# Minibinder mutations at the interface with TsaE

The target is tRNA threonylcarbamoyladenosine biosynthesis protein TsaE from Candidatus Liptonbacteria.

Target sequence: MIFGKKIIIKNEEEMMMVAEEAAKILVKKEEKRKGALMITLEGELGAGKTTFARGFLKALGVKRKITSPTFVLIKKYSLLKKTGFLKAYHADAYRLKDGDLEILGWREILENPENVVLVEWPERVREARTTGAVKIKFKHLKEGREVEIKNS

Starting minibinder sequence: NKLEEKEKKLSKSEKRVLKEFKKELKSQGEEYTKEAQKLFLELITNIRDIPINFGNTKSLMKTVKLLYRLIKEEIEAQRRRQ

Predicted structure:
């Protein structure tokens, strides 16, 4: 089980594999959801957040190029119907302040249970620090990365 | 020119945002204005798939101010890298 423990990641391939496993588990949770499946990616620059997001989205059927949306803020992707979700949003809050995500229609995105939402730099905005999110923390190690996935 | 062609492809709502954005630029030089408009078009094209409410003046002006701040910060960051 990859949830609730610290995982040592040696390289990009392992990060992609952990992200793929997480995606498969999280989309299979069958409980009725009142809003989007929200996942926060917290960690230093270069700690693997975007690599994880790429693996996660790729596992959900996204085929086009997946890059961090730093300047462009949020990117939207269509998902395979078999996932049980219609859209994924990948947001990067690095340059954002409290309230900015609301201006960008954040409430509507989060209220839709057919959405999956990945947020890098969630600590930058209050709107991204909601209860009920799956929280993923990334740390540099001397060699490799440490990932912790906390399902709330 | 290329900027004018891209502006013609904007929706009515996006053109409203651009109009107000240009007012925020009126005290800037021509070169800065061109840089800012180029970045505006990149941003607005990317966020049009997001459910942003441009329907009232308050939401419109909040969006304009957000975009202006982000574009200003990006221009400053680009110039520091030179």
């Amino acid at each position: 089980m990859i949830f609730g423990k610290k995982i040592i990641i040696k390289n990009e391939e392992e990060m992609m594999m952990v992200a793929e496993e997480a995606a498969k588990i999280l989309v299979k949770k069958e409980e009725k959801r009142k809003g989007a499946l929200m996942i926060t990616l917290e960690g230093e620059l270069g700690a693997g957040k975007t690599t994880f997001a790429r693996g996660f989205l790729k596992a959900l059927g996204v085929k086009r190029k997946i890059t961090s949306p730093t300047f462009v803020l949020i990117k939207k992707y269509s998902l395979l119907k078999k996932t049980g979700f219609l859209k994924a949003y990948h947001a990067d809050a690095y340059r954002l302040k409290d309230g900015d995500l609301e201006i960008l229609g954040w409430r509507e995105i989060l209220e839709n249970p057919e959405n999956v939402v990945l947020v890098e730099w969630p600590e930058r905005v209050r709107e991204a620090r909601t209860t009920g999110a799956v929280k993923i923390k990334f740390k540099h190690l001397k060699e490799g990365r440490e990932v912790e996935i906390k399902n709330s | 020119n290329k900027l004018e062609e891209k502006e013609k492809k904007l929706s009515k709502s996006e053109k409203r945002v651009l109009k107000e954005f240009k007012k925020e630029l009126k005290s800037q030089g021509e070169e800065y204005t061109k840089e800012a408009q180029k970045l505006f078009l990149e941003l607005i094209t990317n966020i049009r798939d997001i459910p942003i409410n441009f329907g009232n003046t308050k939401s419109l002006m909040k969006t304009v101010k957000l975009l202006y701040r982000l574009i200003k910060e990006e221009i400053e960051a680009q110039r520091r890298r030179q």

All structures and binding outcomes here are computed predictions, with no experimental measurement behind them.

## Helix 3 and the adjoining loop

Round 1 puts methionine in place of Leu43 in binder helix 3, and predicted binding is essentially unchanged. Leucine lies against target Phe71, Val72 and Leu73, whereas methionine touches only Phe71. A flexible hydrophobic side chain seems an adequate substitute despite the narrower contact. The starting design remains the baseline, the best design so far, on which each mutation is made.

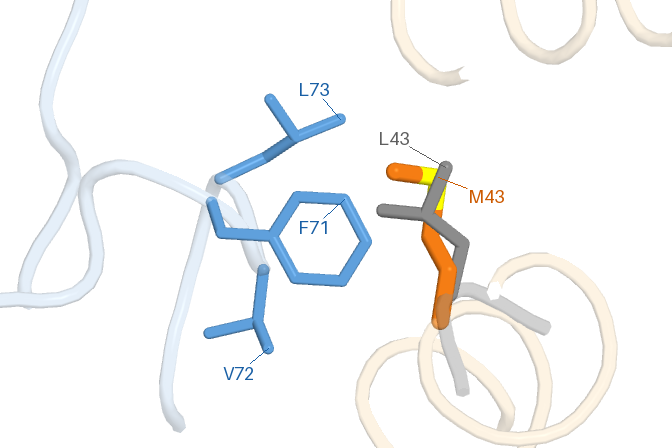
Methionine in place of Leu43 near target Phe71, Val72 and Leu73, with the old side chain gray, the new one orange and target residues blue. In every panel, a dashed line is a polar contact in that particular model; the discussion ignores those that don't recur across predictions.

In round 2, alanine in place of Asp49 in the binder loop leaves predicted binding about the same. Both residues touch target Lys76, and binder Ile47 gains a contact with target Leu104. The negative charge appears dispensable, even beside a lysine. The baseline keeps Asp49.

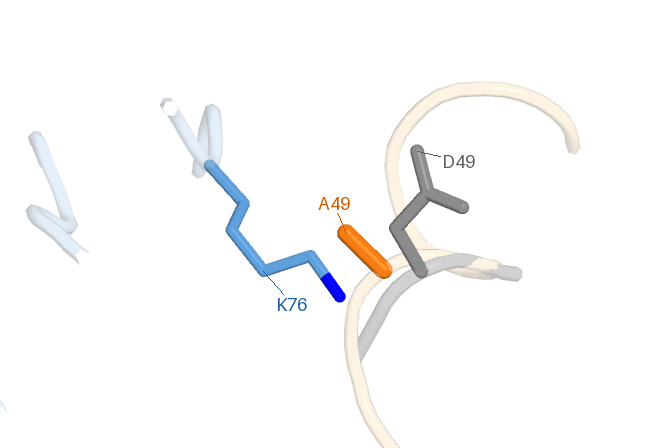
Alanine in place of Asp49, beside target Lys76.

Round 3 tries glutamate in place of Asp49, which performs on a par with the baseline in silico. The residue still meets target Lys76 and adds a hydrogen bond to it through its own backbone. Neither shortening nor lengthening this side chain matters much, and aspartate stays.

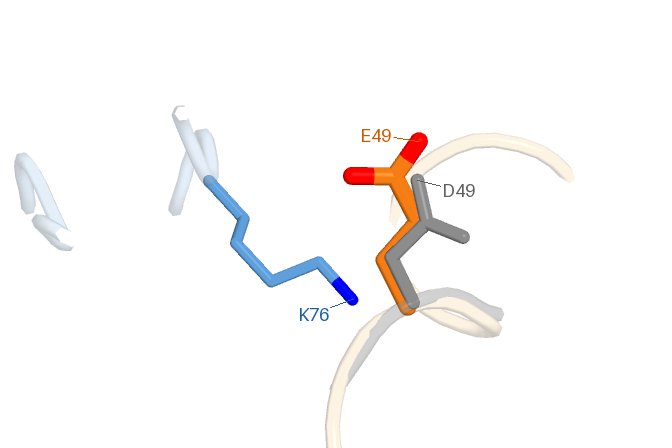
Glutamate in place of Asp49, beside target Lys76.

With tyrosine in place of Asn46 in binder helix 3, round 4 leaves predicted binding unchanged. Asparagine touches target Val72 and hydrogen-bonds to the backbone of Ile74, while tyrosine rests against target Ile74 and Leu104. The new hydrophobic contact may offset the lost hydrogen bond. The mutation is not kept.

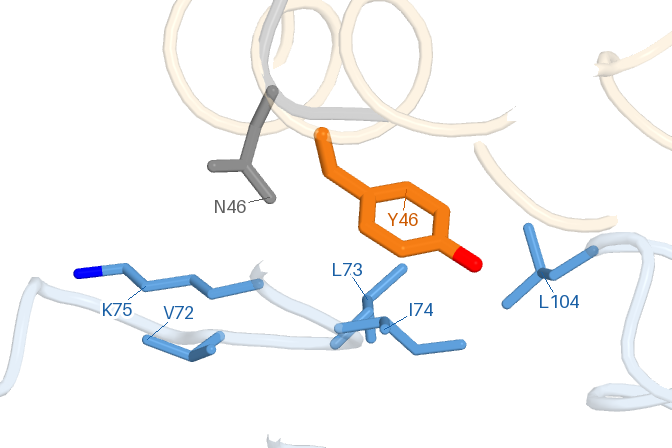
Tyrosine in place of Asn46, with target Val72 through Lys75 and Leu104.

## Positions along helices 3 and 4

Round 5 introduces glutamate in place of Arg69 in binder helix 4, and predicted binding is sharply reduced. Arginine forms a salt bridge with target Asp100, hydrogen-bonds to the backbone of target Arg95 and lies against target Lys97 despite their like charges. The mutant cannot be placed reliably on the target, so its contacts are unknown. Reversing the charge probably turns attraction to Asp100 into repulsion, and the baseline keeps arginine.

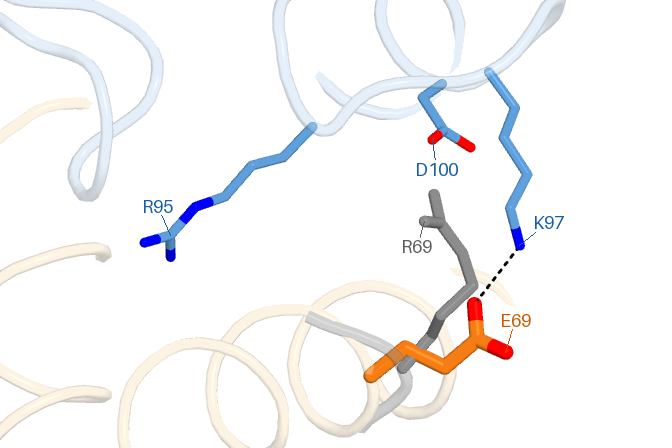
Glutamate in place of Arg69, with target Arg95, Lys97 and Asp100.

In round 6, arginine in place of Gln37 in binder helix 3 gives a better predicted binder. Neither residue touches the target consistently. Elsewhere, binder Asn46 gains a hydrogen bond to the backbone of target Leu73, and binder Leu70 loses contact with target Leu96. The benefit may be indirect, but these shifts do not establish its cause. Arg37 joins the baseline.

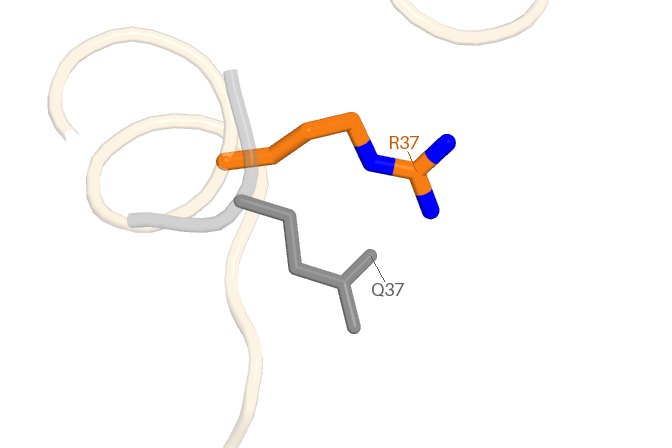
Arginine in place of Gln37, with no target residue near enough to draw.

Round 7 tests isoleucine in place of Leu39 in binder helix 3, with no real change in predicted binding. Leucine contacts target Thr70 and Phe71, and its isomer retains only Phe71. Hydrophobic contact with that aromatic residue may be enough here. The baseline stays as it is.

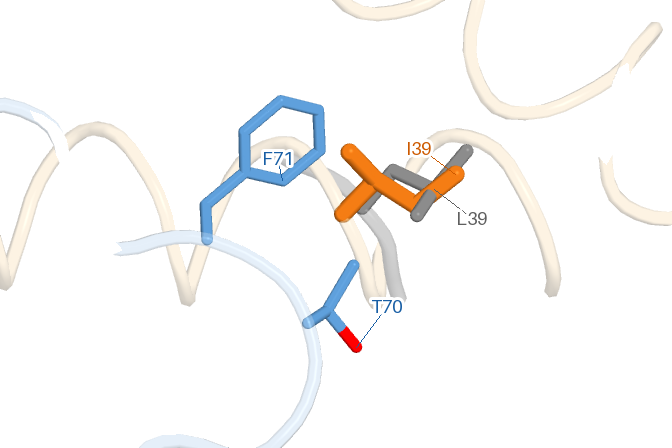
Isoleucine in place of Leu39, near target Thr70 and Phe71.

Proline in place of Leu70 in binder helix 4, the mutation of round 8, underperforms by a wide margin in silico. Leucine sits against target Leu73 and Arg95, whereas proline only grazes Phe71. Binder Leu66 picks up target Leu73, but binder Leu43, Asn46 and Glu74 each lose an interaction. Proline lacks the backbone amide hydrogen that a helix uses, so distortion may compound the lost packing. Leu70 is retained.

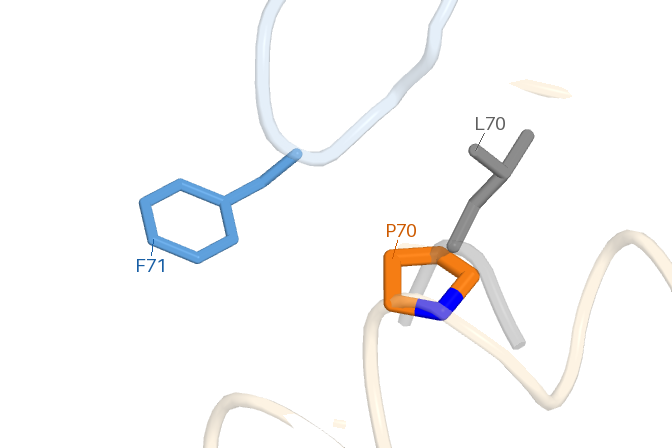
Proline in place of Leu70 near target Phe71, with the old binder overlaid on the new pose.

Round 9 puts tryptophan in place of Leu39, and predicted binding stays level. The large indole contacts target Thr70 and Phe71, just as leucine does. This binder position apparently has room for extra bulk without profiting from it, and leucine remains.

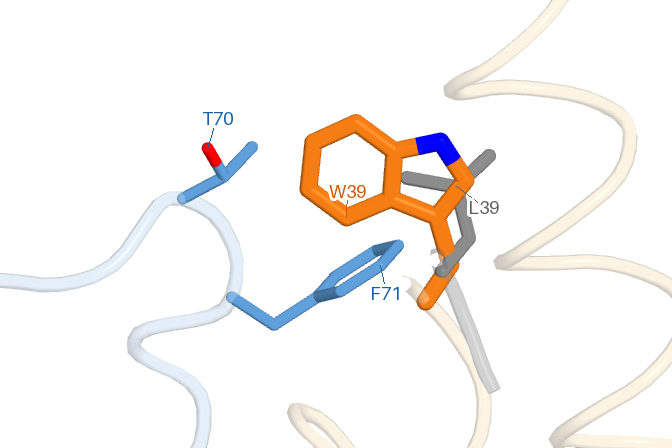
Tryptophan in place of Leu39, near target Thr70 and Phe71.

In round 10, glutamine in place of Ala36 in binder helix 3 outperforms the baseline in silico. Neither side chain makes a persistent contact with the target, so the contacts do not explain the gain. Gln36 is carried forward alongside Arg37.

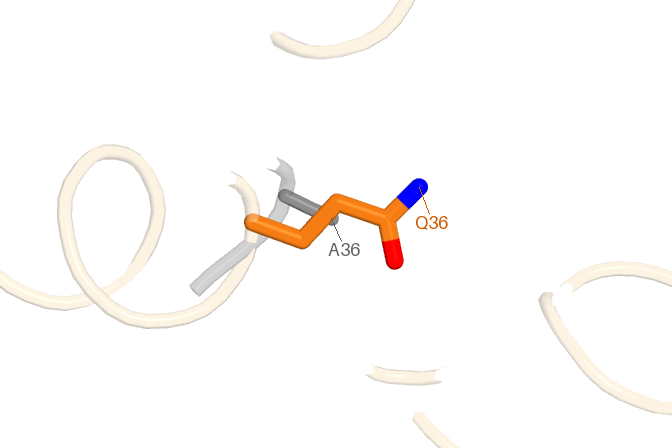
Glutamine in place of Ala36, with no target residue within drawing range.

## Helix faces against the target's Phe71 and Arg95 regions

Round 11 tries tryptophan in place of Leu70 and yields a far poorer predicted binder. In the current baseline, this leucine touches only target Leu73. Tryptophan keeps that contact, reaches target Arg95 and Leu96, and forms hydrogen bonds with target Phe71 and Arg95. However, binder Leu39 loses its contact with target Thr70 and binder Glu42 loses its hydrogen bonds to it, while binder Leu43 and Asn46 pick up target Val72. The bulky ring may shift how helix 3 sits, at a cost that outweighs its own contacts. It is not adopted.

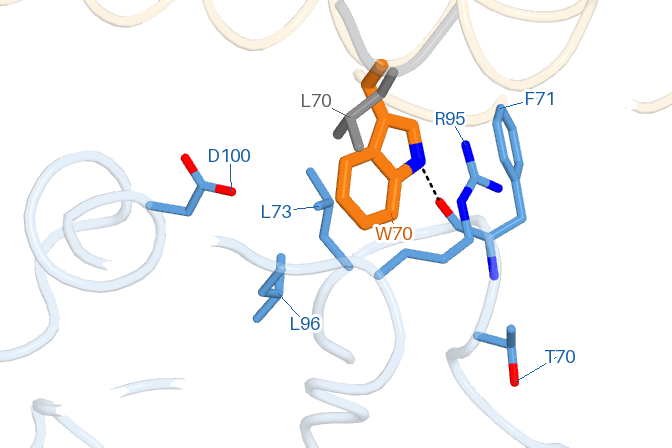
Tryptophan in place of Leu70, among target residues including Phe71, Leu73, Arg95 and Leu96.

With arginine in place of Glu74 in binder helix 4, round 12 greatly reduces predicted binding. Glutamate forms a salt bridge with target Arg95 and touches target Thr70 and Phe71, of which arginine keeps only Phe71. Binder Leu39 and Glu42 again lose their links to Thr70. Replacing a complementary charge with a like one is the probable cause, and Glu74 stays.

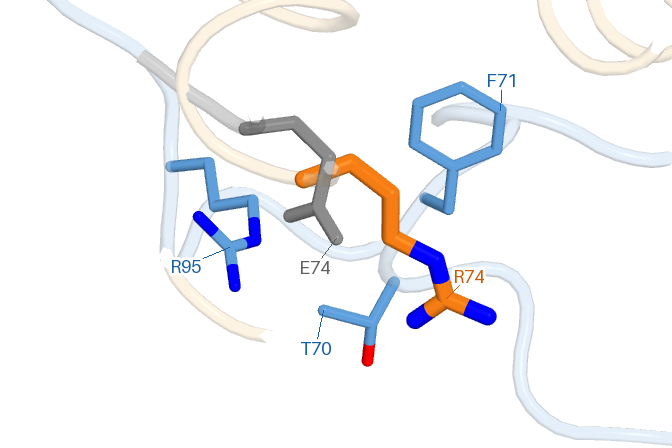
Arginine in place of Glu74, with target Thr70, Phe71 and Arg95.

Round 13 introduces tyrosine in place of Leu66 in binder helix 4, which strongly underperforms in silico. Leucine fits against Asp100, Ile103 and Leu104 on a target helix, and tyrosine additionally reaches target Leu73 and Leu96. Once more, binder helix 3 trades interactions with target Thr70 for ones with Val72. The larger, more polar side chain may crowd a site that suits leucine. The baseline is unaltered.

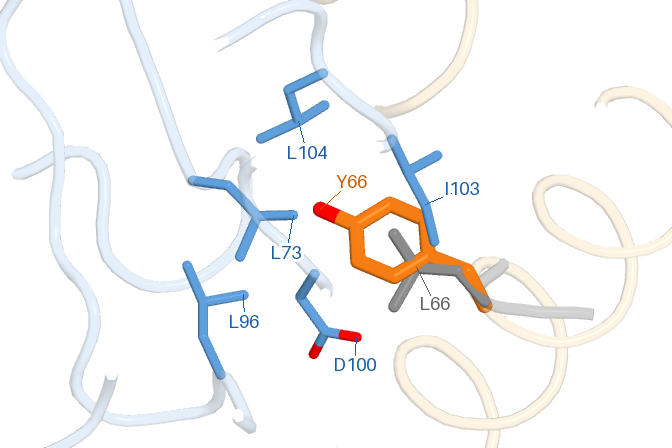
Tyrosine in place of Leu66, with target Leu73, Leu96, Asp100, Ile103 and Leu104.

In round 14, tryptophan in place of Glu42 in binder helix 3 makes a poorer predicted binder. Glutamate lies along target Pro69, Thr70 and Phe71, hydrogen-bonding to the Thr70 side chain and the backbones of Thr70 and Phe71. Tryptophan touches target Phe71 and Val72 without those bonds, and binder Leu43 and Asn46 exchange interactions with target Leu73 for ones with Val72. An indole cannot accept hydrogen bonds as a carboxylate does, which plausibly accounts for the decline. Glu42 is kept.

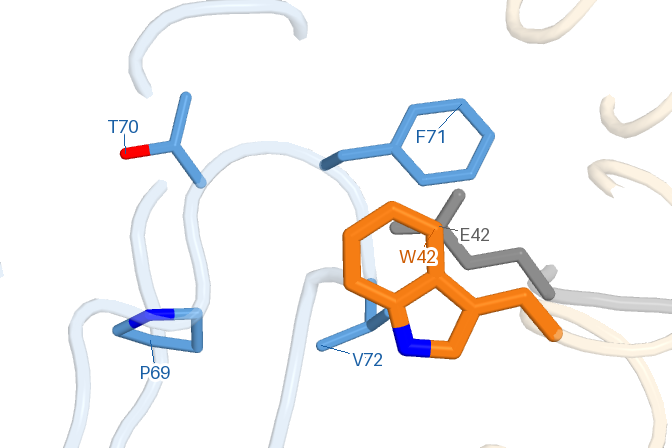
Tryptophan in place of Glu42, beside target Pro69 through Val72.

## The binder loop and its flanking helices

Round 15 puts leucine in place of Ile50 in the binder loop, and predicted binding is improved. Both residues contact target Ile74 and Leu104, but leucine also reaches Tyr89. Binder Pro51 gains target Gly105 and binder Leu70 gains target Phe71, although binder Glu42 and Asp49 give up some interactions. Moving the side-chain branch farther from the backbone seems to fit this hydrophobic patch more closely. Leu50 enters the baseline.

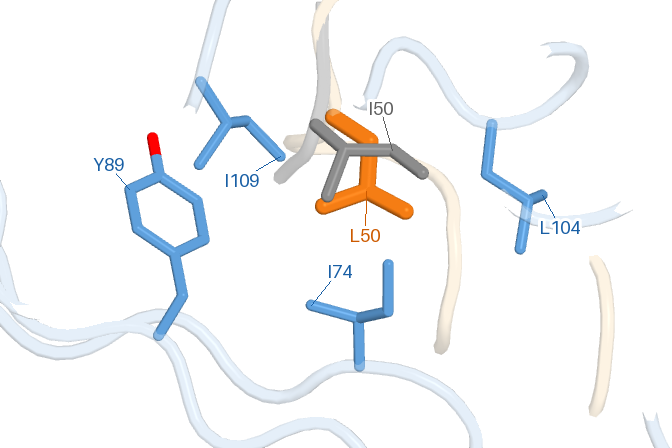
Leucine in place of Ile50, with target Ile74, Tyr89, Leu104 and Ile109.

Glycine in place of Lys62 in binder helix 4, tested in round 16, leaves predicted binding about the same. Lysine leans on target Ile103, which glycine hardly reaches. Binder Leu66 also loses Ile103, and binder Ile71 loses target Phe71. These contacts appear to contribute little, and the baseline retains lysine.

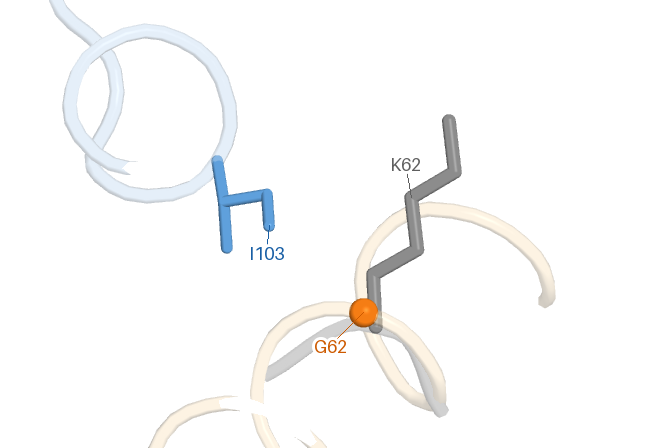
Glycine in place of Lys62, near target Ile103.

In round 17, isoleucine in place of Pro51 in the binder loop reduces predicted binding. Proline nestles against target Gly105, Glu108 and Ile109, whereas isoleucine merely brushes Leu104. Binder Leu39 and Glu42 also lose their interactions with target Thr70. Proline's rigid ring may hold the loop in a shape that matches the target, and it remains in the baseline.

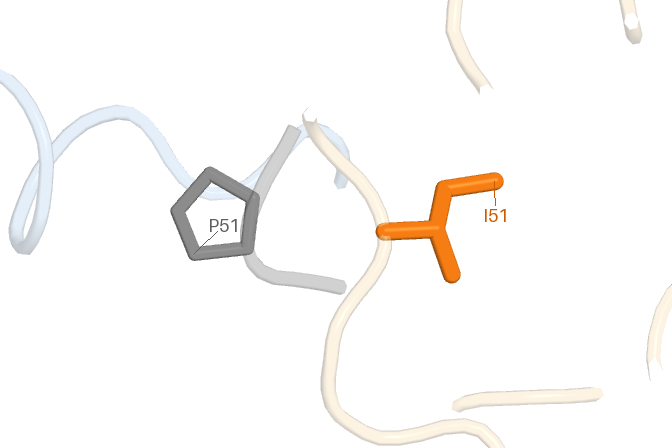
Isoleucine in place of Pro51, with the old binder overlaid on the new pose and no target residue close enough to draw.

Round 18 tests valine in place of Leu39 in binder helix 3, which roughly matches the baseline in silico. Valine keeps target Phe71 but not Thr70. Binder Glu42 loses its bond to the Thr70 backbone, and binder Leu70 and Ile71 lose contact with Phe71. Side-chain size again seems to matter little here, and the mutation is not carried forward.

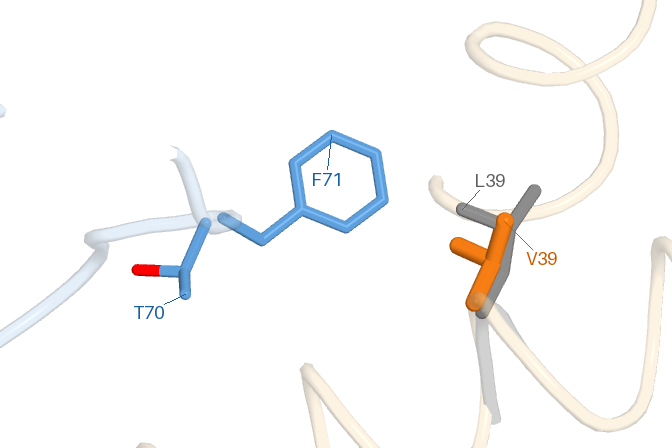
Valine in place of Leu39, near target Thr70 and Phe71.

## The whole interface

The best design combines glutamine in place of Ala36, arginine in place of Gln37 and leucine in place of Ile50. It is a far better predicted binder than the starting design, and its interface is modelled with confidence.

Final sequence: NKLEEKEKKLSKSEKRVLKEFKKELKSQGEEYTKEQRKLFLELITNIRDLPINFGNTKSLMKTVKLLYRLIKEEIEAQRRRQ

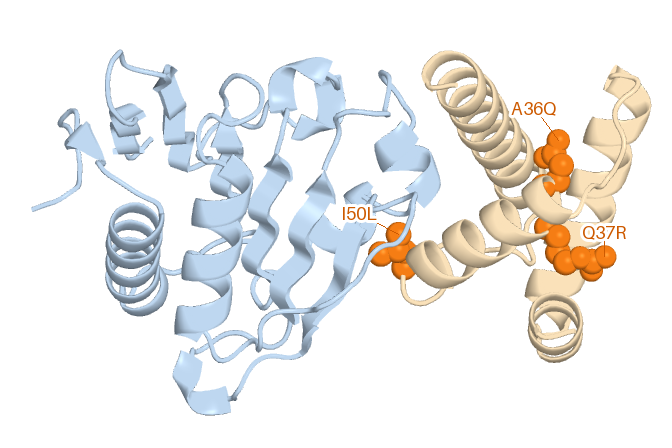
The final complex, with the target pale blue, the binder pale orange and side chains that differ from the start shown as orange spheres.

The predictions favor complementary charges on binder helix 4, with Arg69 facing target Asp100 and Glu74 facing target Arg95. They also favor leucine at binder positions 50, 66 and 70, against the hydrophobic surface that includes target Leu73, Ile74, Tyr89 and Leu104. Proline suits binder position 51, and a hydrogen-bond acceptor such as glutamate suits position 42, beside target Thr70. Binder Gln36 and Arg37 help for reasons that remain unclear.

Binder positions 39 and 43 accept the other hydrophobic residues tried, and positions 46, 49 and 62 also tolerate change. The predictions weigh against tryptophan at binder position 42 and isoleucine at 51. They weigh most heavily against charge reversal at 69 or 74, proline at 70, and large aromatic side chains at 66 or 70, even when those rings add contacts.